The starting design is a 63-residue helical minibinder, modelled with its second and third helices against a HEPN domain-containing protein from Actinomycetes.

Target sequence: MSEGRWPVGESELQNLIDEGELEEVEPSSEHAELLMRQAETHLASAPALLPADPPGAFAVLYDAARKSLGAVLAQQGLRATRRNGHRATQEAIEAQLGPNARTVVRPFRALRLRRHDAEYPALDTPEVTVEEAEEALDDARSIVEAMRKFLPNVGPWQG

Starting binder: MELKEYREMFARFIGFFSREERRKIREALDYIEKHPDSPPAAFARIILEQMFAEAEAKEAAAQ

The two are predicted to dock like this:
Amino acid sequence: MSEGRWPVGESELQNLIDEGELEEVEPSSEHAELLMRQAETHLASAPALLPADPPGAFAVLYDAARKSLGAVLAQQGLRATRRNGHRATQEAIEAQLGPNARTVVRPFRALRLRRHDAEYPALDTPEVTVEEAEEALDDARSIVEAMRKFLPNVGPWQG
Amino acid sequence: MELKEYREMFARFIGFFSREERRKIREALDYIEKHPDSPPAAFARIILEQMFAEAEAKEAAAQ
């Protein structure tokens, strides 16, 4: 149901598309549901990893949050590309939801930036701790649950 | 739930929210008033209802 149009964000999303960071695809509720179910599966799996492998749990939790945002994009007919796609996903959601997105954008940005640091394994780069992974679990759960509830309200990015 | 009801719930539970949370709630209410039928307003409603449900649970546990 197309209940209202996105009031802002169209020019920002067009820029991301023009730069090759997002791409247009056919809007697909089936694909959105697949991504959301994967996100929920990741979220459910992470607690078992947490005590023995906090970095692994963190990566799984980041993927859960990212895929839940990806589901919202898929419902709109958008998909992140390999060119800065994780940041582009964050930026698209922020542009479209405006100030109300803070409860999702702030924790997602933190997860994304920490995940990026963890991809550079150096002797002076601290590993993800149990406490960090526990915080990531809370953040990812909040994001995934909010996106699941939001998904039925989402339509194409252009009116 | 209508905007009037959200404002009533905010007033009822205001003591359970930090300054930052109160600011977020005010921003969400302003957005719902301005763009009531938009997807971002639907998102704002989801977040508000979540925050109020948490506040209600805290109120019940304190009694």

All structures and binding effects here are computational predictions, not laboratory measurements.

On binder helix 3, F43 sits among target L97, N100, V104, M147 and F150, with I46 alongside on target K149 and F150. Binder P39 and P40 meet the target loop around W6. Helix 2 faces a more polar surface, where binder E20 forms a salt bridge with target R106, binder R23 and K24 lie by target R102, and binder Y31 rests on target N100. Each variant is built from the best design so far and compared with it.

H35I with D37W gives a large predicted loss. Both sit in the binder loop before helix 3, where H35 rests on target P7 and D37 grazes target E3 and G4. The variant has no reliable docked position. Bulky hydrophobic residues may suit this loop poorly, but neither mutation can be singled out.

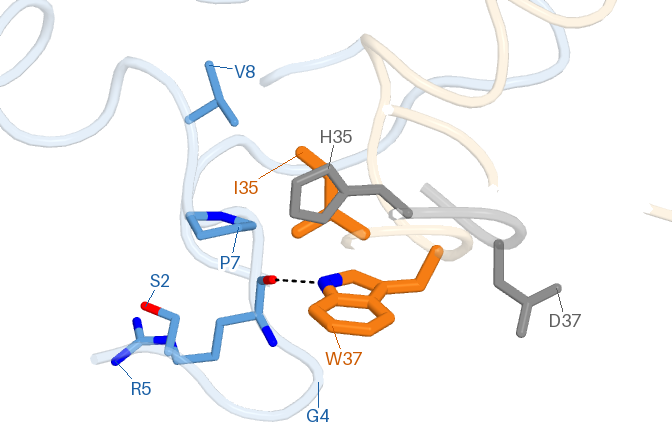
Binder H35I and D37W near target G4, R5 and P7, with old side chains in gray, new ones in orange and target residues in blue. Here and below, any dashes link polar atoms that lie close in one sampled model; the description keeps to bonds found in a majority of the models.

D37N with P39M is predicted to be severely damaging. Binder P39 normally lies against target G4, W6 and F150, and the variant cannot be placed with confidence. Proline suits the start of a helix, so a flexible methionine may loosen this corner, though the lost charge at binder position 37 could also matter.

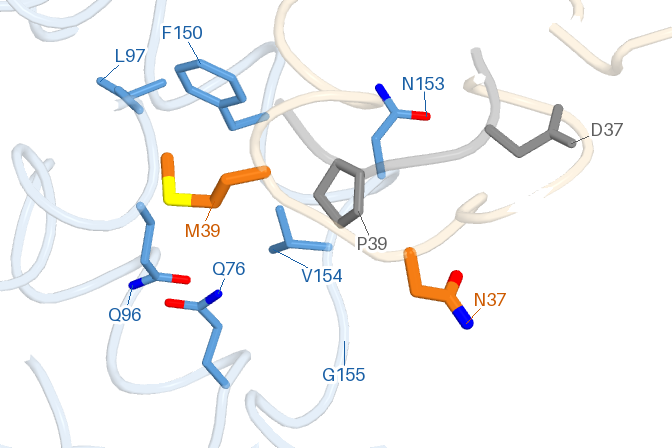
Binder P39M and D37N, shown with target L97, F150, N153 and V154.

With E27R and I46R, computed binding goes down sharply. No dependable complex emerges, but the old contacts suggest a reason: binder I46 lies against target K149 and F150, where arginine would trade hydrophobic packing for a positive charge beside a lysine. Binder E27 only brushes target P99, and its share of the loss is unknown.

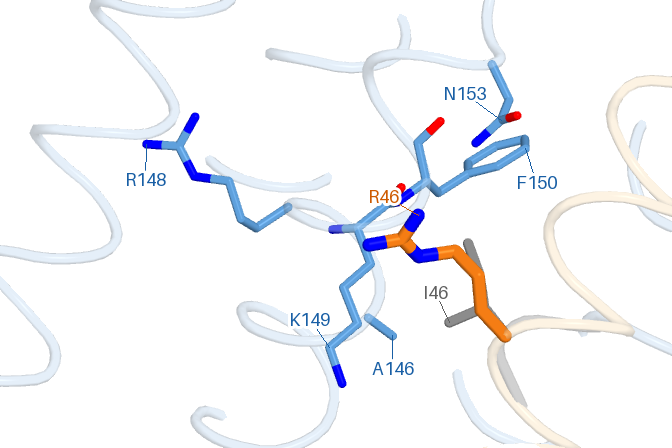
Binder I46R laid onto the earlier design's pose, near target A146, K149 and F150.

D37L plus I46M underperforms badly in silico. Methionine keeps binder position 46 hydrophobic, yet the binding mode becomes uncertain. Target K149 and F150 may prefer the branched shape of isoleucine, or the binder loop may need its aspartate, which all the variants changing position 37 give up.

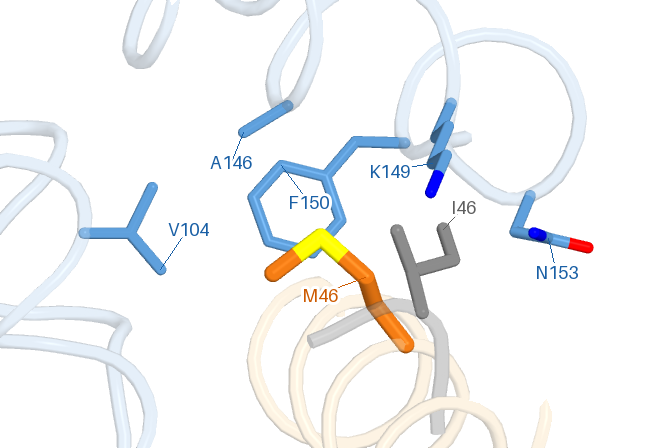
Binder I46M beside target A146, K149 and F150.

P39V with P40I is computed to be strongly unfavorable. Between them, these binder prolines cover target G4, W6, P7, L97 and F150, and without them no convincing pose is found. Both replacements are hydrophobic, so ring shape or backbone rigidity is probably what goes missing. The starting design remains the best so far.

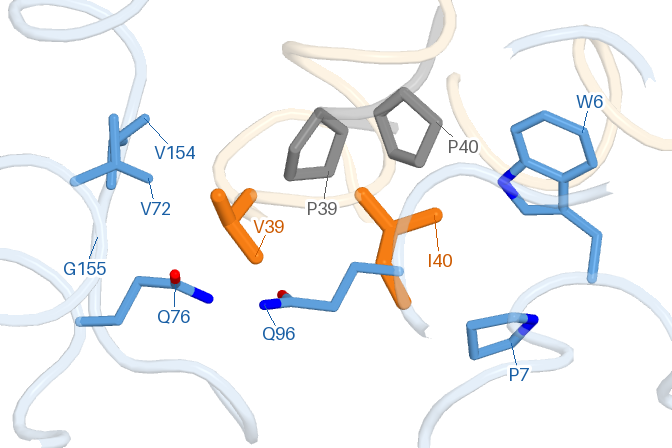
Binder P39V and P40I, shown with target W6, P7 and Q96.

R23V with K24D brings a predicted gain. On binder helix 2, R23 holds a positive charge near target R102, whereas V23 is neutral and hardly reaches it. Binder K24 lies against target R102 and T103, and D24 keeps the T103 contact while forming salt bridges to target R102 and R106. Better charge matching is the likely explanation, and both mutations carry forward.

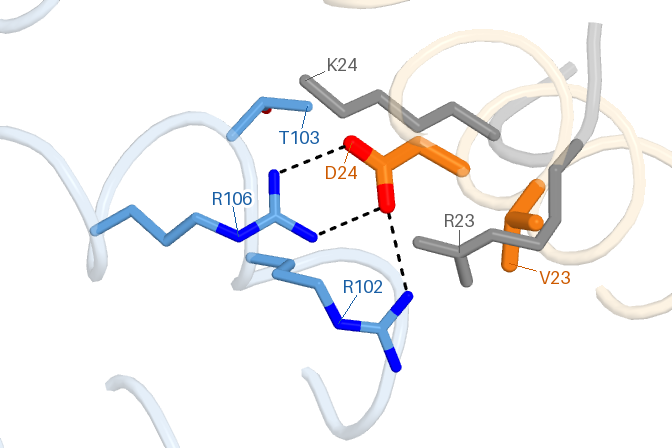
Binder K24D and R23V facing target R102, T103 and R106.

Adding E27D and E54K makes computed binding go up. By now binder E27 has a salt bridge to target R102, which the shorter D27 keeps while letting go of target P99. On binder helix 3, E54 has no lasting partner, but K54 hydrogen bonds to target S142. Binder Q50 also settles against that serine and bonds to its backbone. These polar contacts may explain the gain, though neither mutation is tested alone. Both are kept.

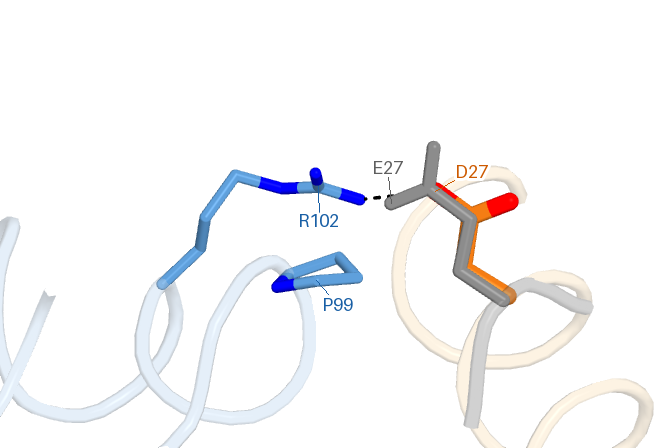
Binder E27D next to target P99 and R102.

D24R with F43K is predicted to be highly damaging. The variant has no trustworthy pose, and either mutation could be responsible. Binder D24 pairs with target R102 and R106, which an arginine should repel. Binder F43 nestles among target L97, V104, A146, M147 and F150, a hydrophobic pocket where burying a lysine is probably costly.

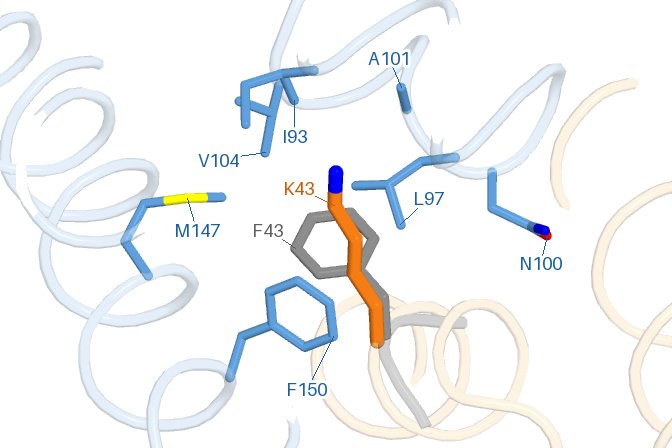
Binder F43K superimposed on the earlier design's pose, among target L97, V104, M147 and F150.

P39W with Q50N underperforms in silico. Binder W39 keeps target F150, but reaches toward target N153, V154 and G155 in place of the proline's G4, R5 and W6. The shorter binder N50 hydrogen bonds to target K149 instead of S142. Binder P40 also loses target P7, and binder I46 loses target A146, suggesting that helix 3 sits less snugly.

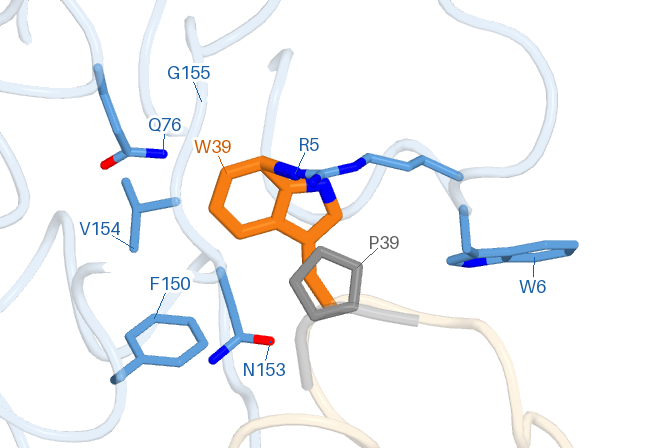
Binder P39W with target R5, W6, F150 and N153.

V23R with I46A produces a predicted loss. Restoring binder R23 puts a positive charge near target R102 and R106. Binder A46 reaches only target K149, where isoleucine also covers A146 and F150, and binder A44 loses its contact with target N100. Repulsion and thinner packing are both plausible causes.

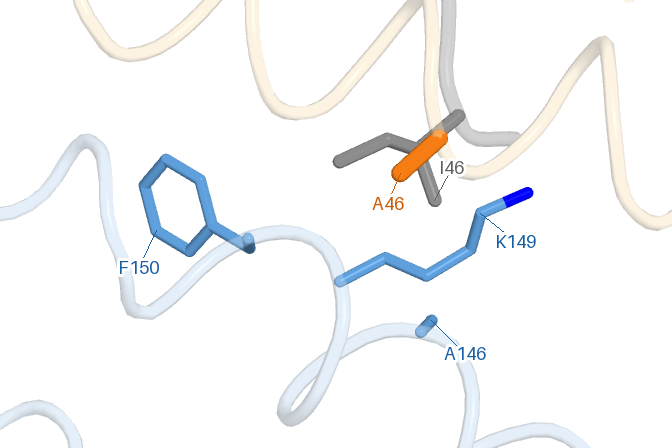
Binder I46A opposite target A146, K149 and F150.

Computed binding goes down with I47Y and Q50H. Binder Y47 rests on target T103 just as isoleucine does, while binder H50 only skims target S142 and lacks the glutamine's backbone hydrogen bond. Binder K54 loses its bond to that serine too, and binder A44 leaves target N100. A new contact between binder Y31 and target P99 apparently does not compensate.

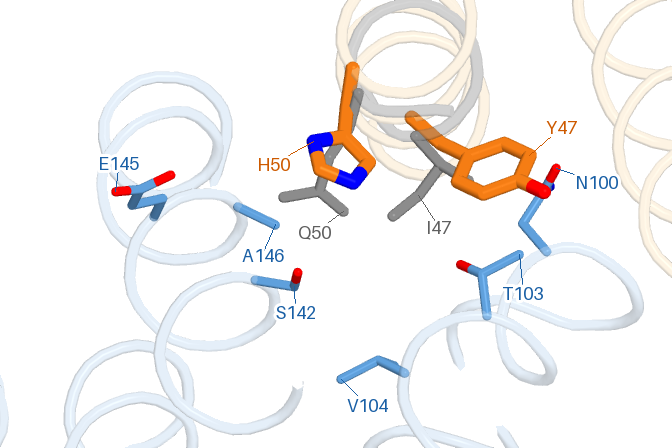
Binder I47Y and Q50H near target T103, S142 and E145.

D27K with F43H leads to a large predicted loss. The binder no longer docks in a reliable way. Lysine reverses the charge that pairs with target R102, and histidine offers the pocket around target L97 and F150 a smaller, more polar ring. As with D24R and F43K, an acid and the phenylalanine change together, so their costs cannot be separated.

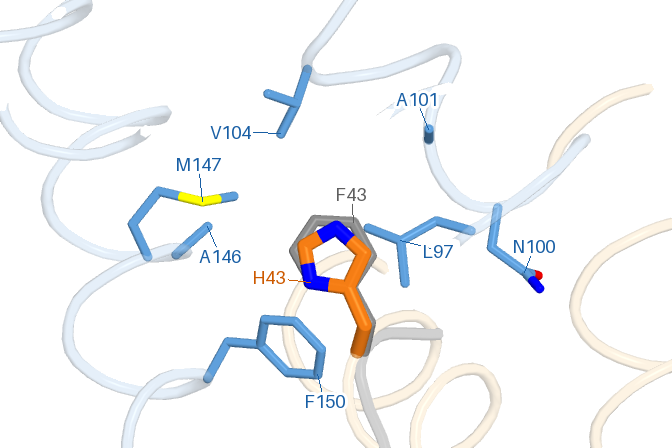
Binder F43H laid onto the earlier design's pose, with target L97, V104, M147 and F150.

Y31H with K54R is computed to be unfavorable. Binder H31 stays against target N100 and even adds a hydrogen bond to it, although binder A44 loses its contact there. Binder R54 keeps the lysine's charge but not its hydrogen bond to target S142, which suggests that side-chain geometry matters at this end of helix 3.

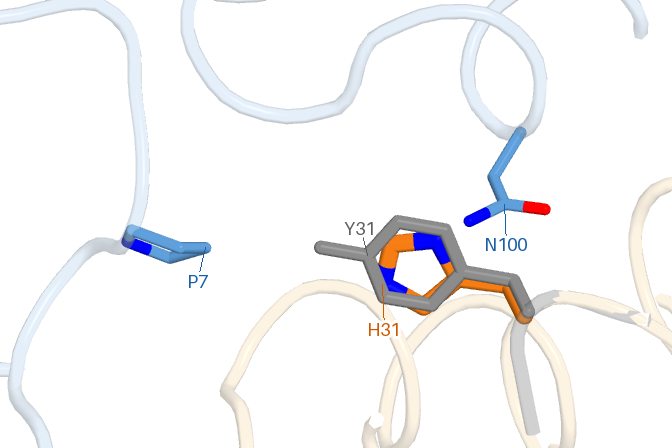
Binder Y31H with target P7 and N100.

D24H with P39R is predicted to be damaging. Binder H24 touches target N100 and T103 but gives up the salt bridges to target R102 and R106. Binder R39 keeps much of the proline's packing and gains hydrogen bonds to the backbone of target R5 and N153, while bringing its charge close to R5. The poorer electrostatics may outweigh those added bonds.

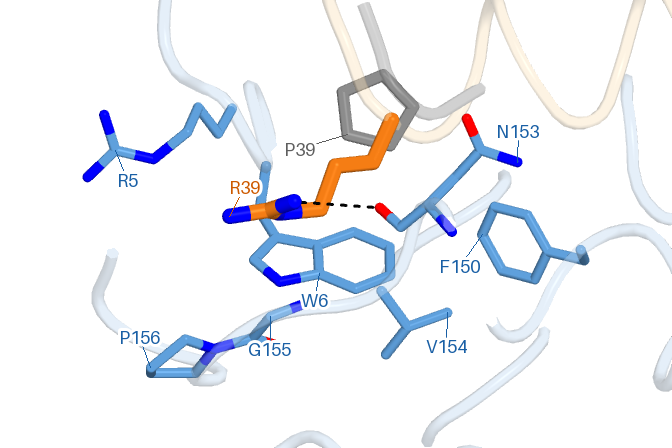
Binder P39R among target R5, W6, F150 and N153.

D27F plus Y31I underperforms in silico. Binder F27 leans on target P99 in place of the salt bridge to target R102, and binder I31 scarcely reaches target N100, where the tyrosine lies. Binder A44 and Q50 also lose their holds on target N100 and S142, respectively. Hydrophobicity seems a poor substitute for charge and reach along this face of helix 2.

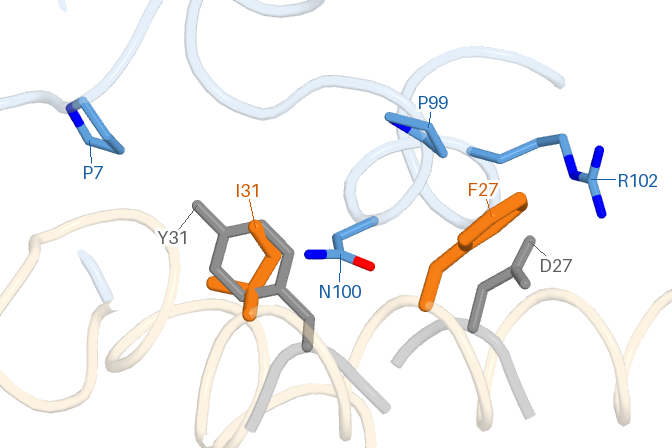
Binder D27F and Y31I near target P99, N100 and R102.

A28M with S38T outperforms the best design so far in silico. On binder helix 2, A28 is almost too short to touch target N100, while M28 lies against it. In the binder loop, S38 has no persistent contact at this stage, and T38, with its extra methyl group, meets target P7. Each plausibly fills a small gap, and both carry forward.

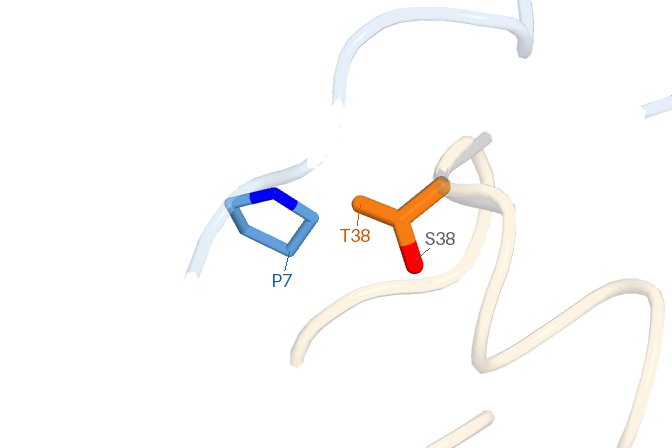
Binder S38T beside target P7.

With M28A and Q50K, computed binding goes down. Returning to alanine gives up the packing on target N100. Binder K50 still hydrogen bonds to target S142, but lacks the glutamine's packing there and the bond it now makes to target E145. Binder P40 gains target W6, but binder E20 and D24 lose contacts with target R106 and binder F43 loses target A146, so the cost may be spread across the interface.

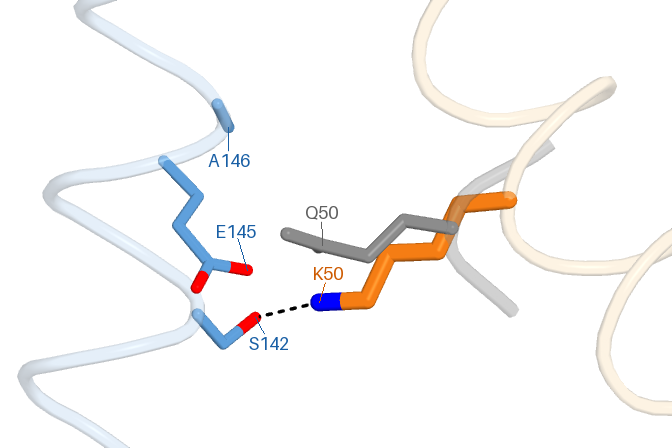
Binder Q50K with target S142, E145 and A146.

D24R with P40L is computed to be strongly unfavorable. Binder R24 hydrogen bonds to target N100, but sits near the like charge of target R102 and forfeits the salt bridge to target R106. Binder D27 loses its own bridge, and binder E20 and Y31 lose packing. Since binder L40 keeps the proline's contacts with target P7 and L97, the charge reversal looks the likelier cause, though it is not isolated.

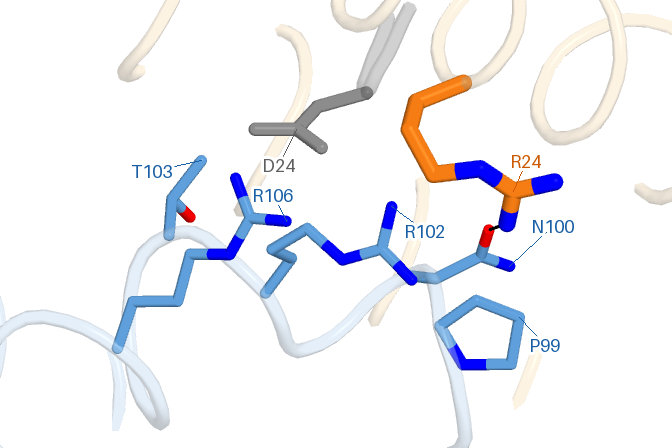
Binder D24R facing target N100, R102 and R106.

The best design overall carries R23V, K24D, E27D, A28M, S38T and E54K, and shows a large predicted gain over the start, with a confidently modelled interface.

Final binder: MELKEYREMFARFIGFFSREERVDIRDMLDYIEKHPDTPPAAFARIILEQMFAKAEAKEAAAQ

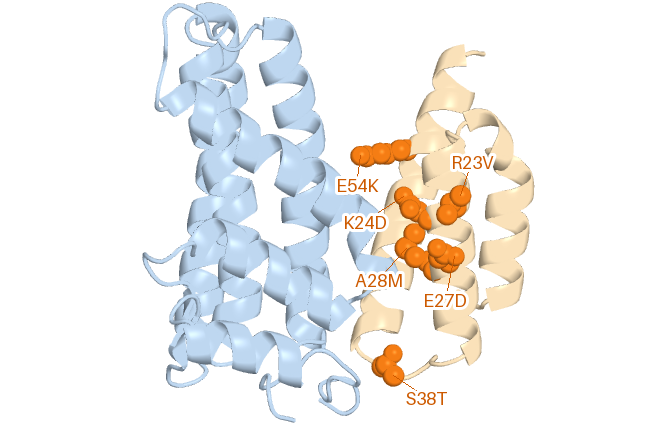
The whole final complex, with the target in pale blue, the binder in pale orange and side chains that differ from the start as orange spheres.

Because the mutations come in pairs, preferences at single positions are inferences. The predictions favor a hydrophobic center, with binder F43 in the pocket formed by target L97, V104, M147 and F150, and a branched binder I46 beside it. Opposite target R102 and R106, they favor acids at binder positions 20, 24 and 27 and a neutral residue at 23.

Around that center, the favored binder keeps rigid P39 and P40 and a small T38 against the target loop from G4 to P7. It covers target N100 with the larger side chains of M28 and Y31, and offers hydrogen bond donors to target S142 through Q50 and K54. Every variant replacing binder D37 fares far worse in silico, which its slight contacts and nearness to the like charge of target E3 do not explain.

The predictions argue against positive charge facing the target's arginines, polar residues at binder position 43, a small or charged residue at 46, and replacing the prolines or Q50. A new hydrogen bond or a bigger side chain is not expected to help if it comes at the cost of the salt bridges and packing already in place.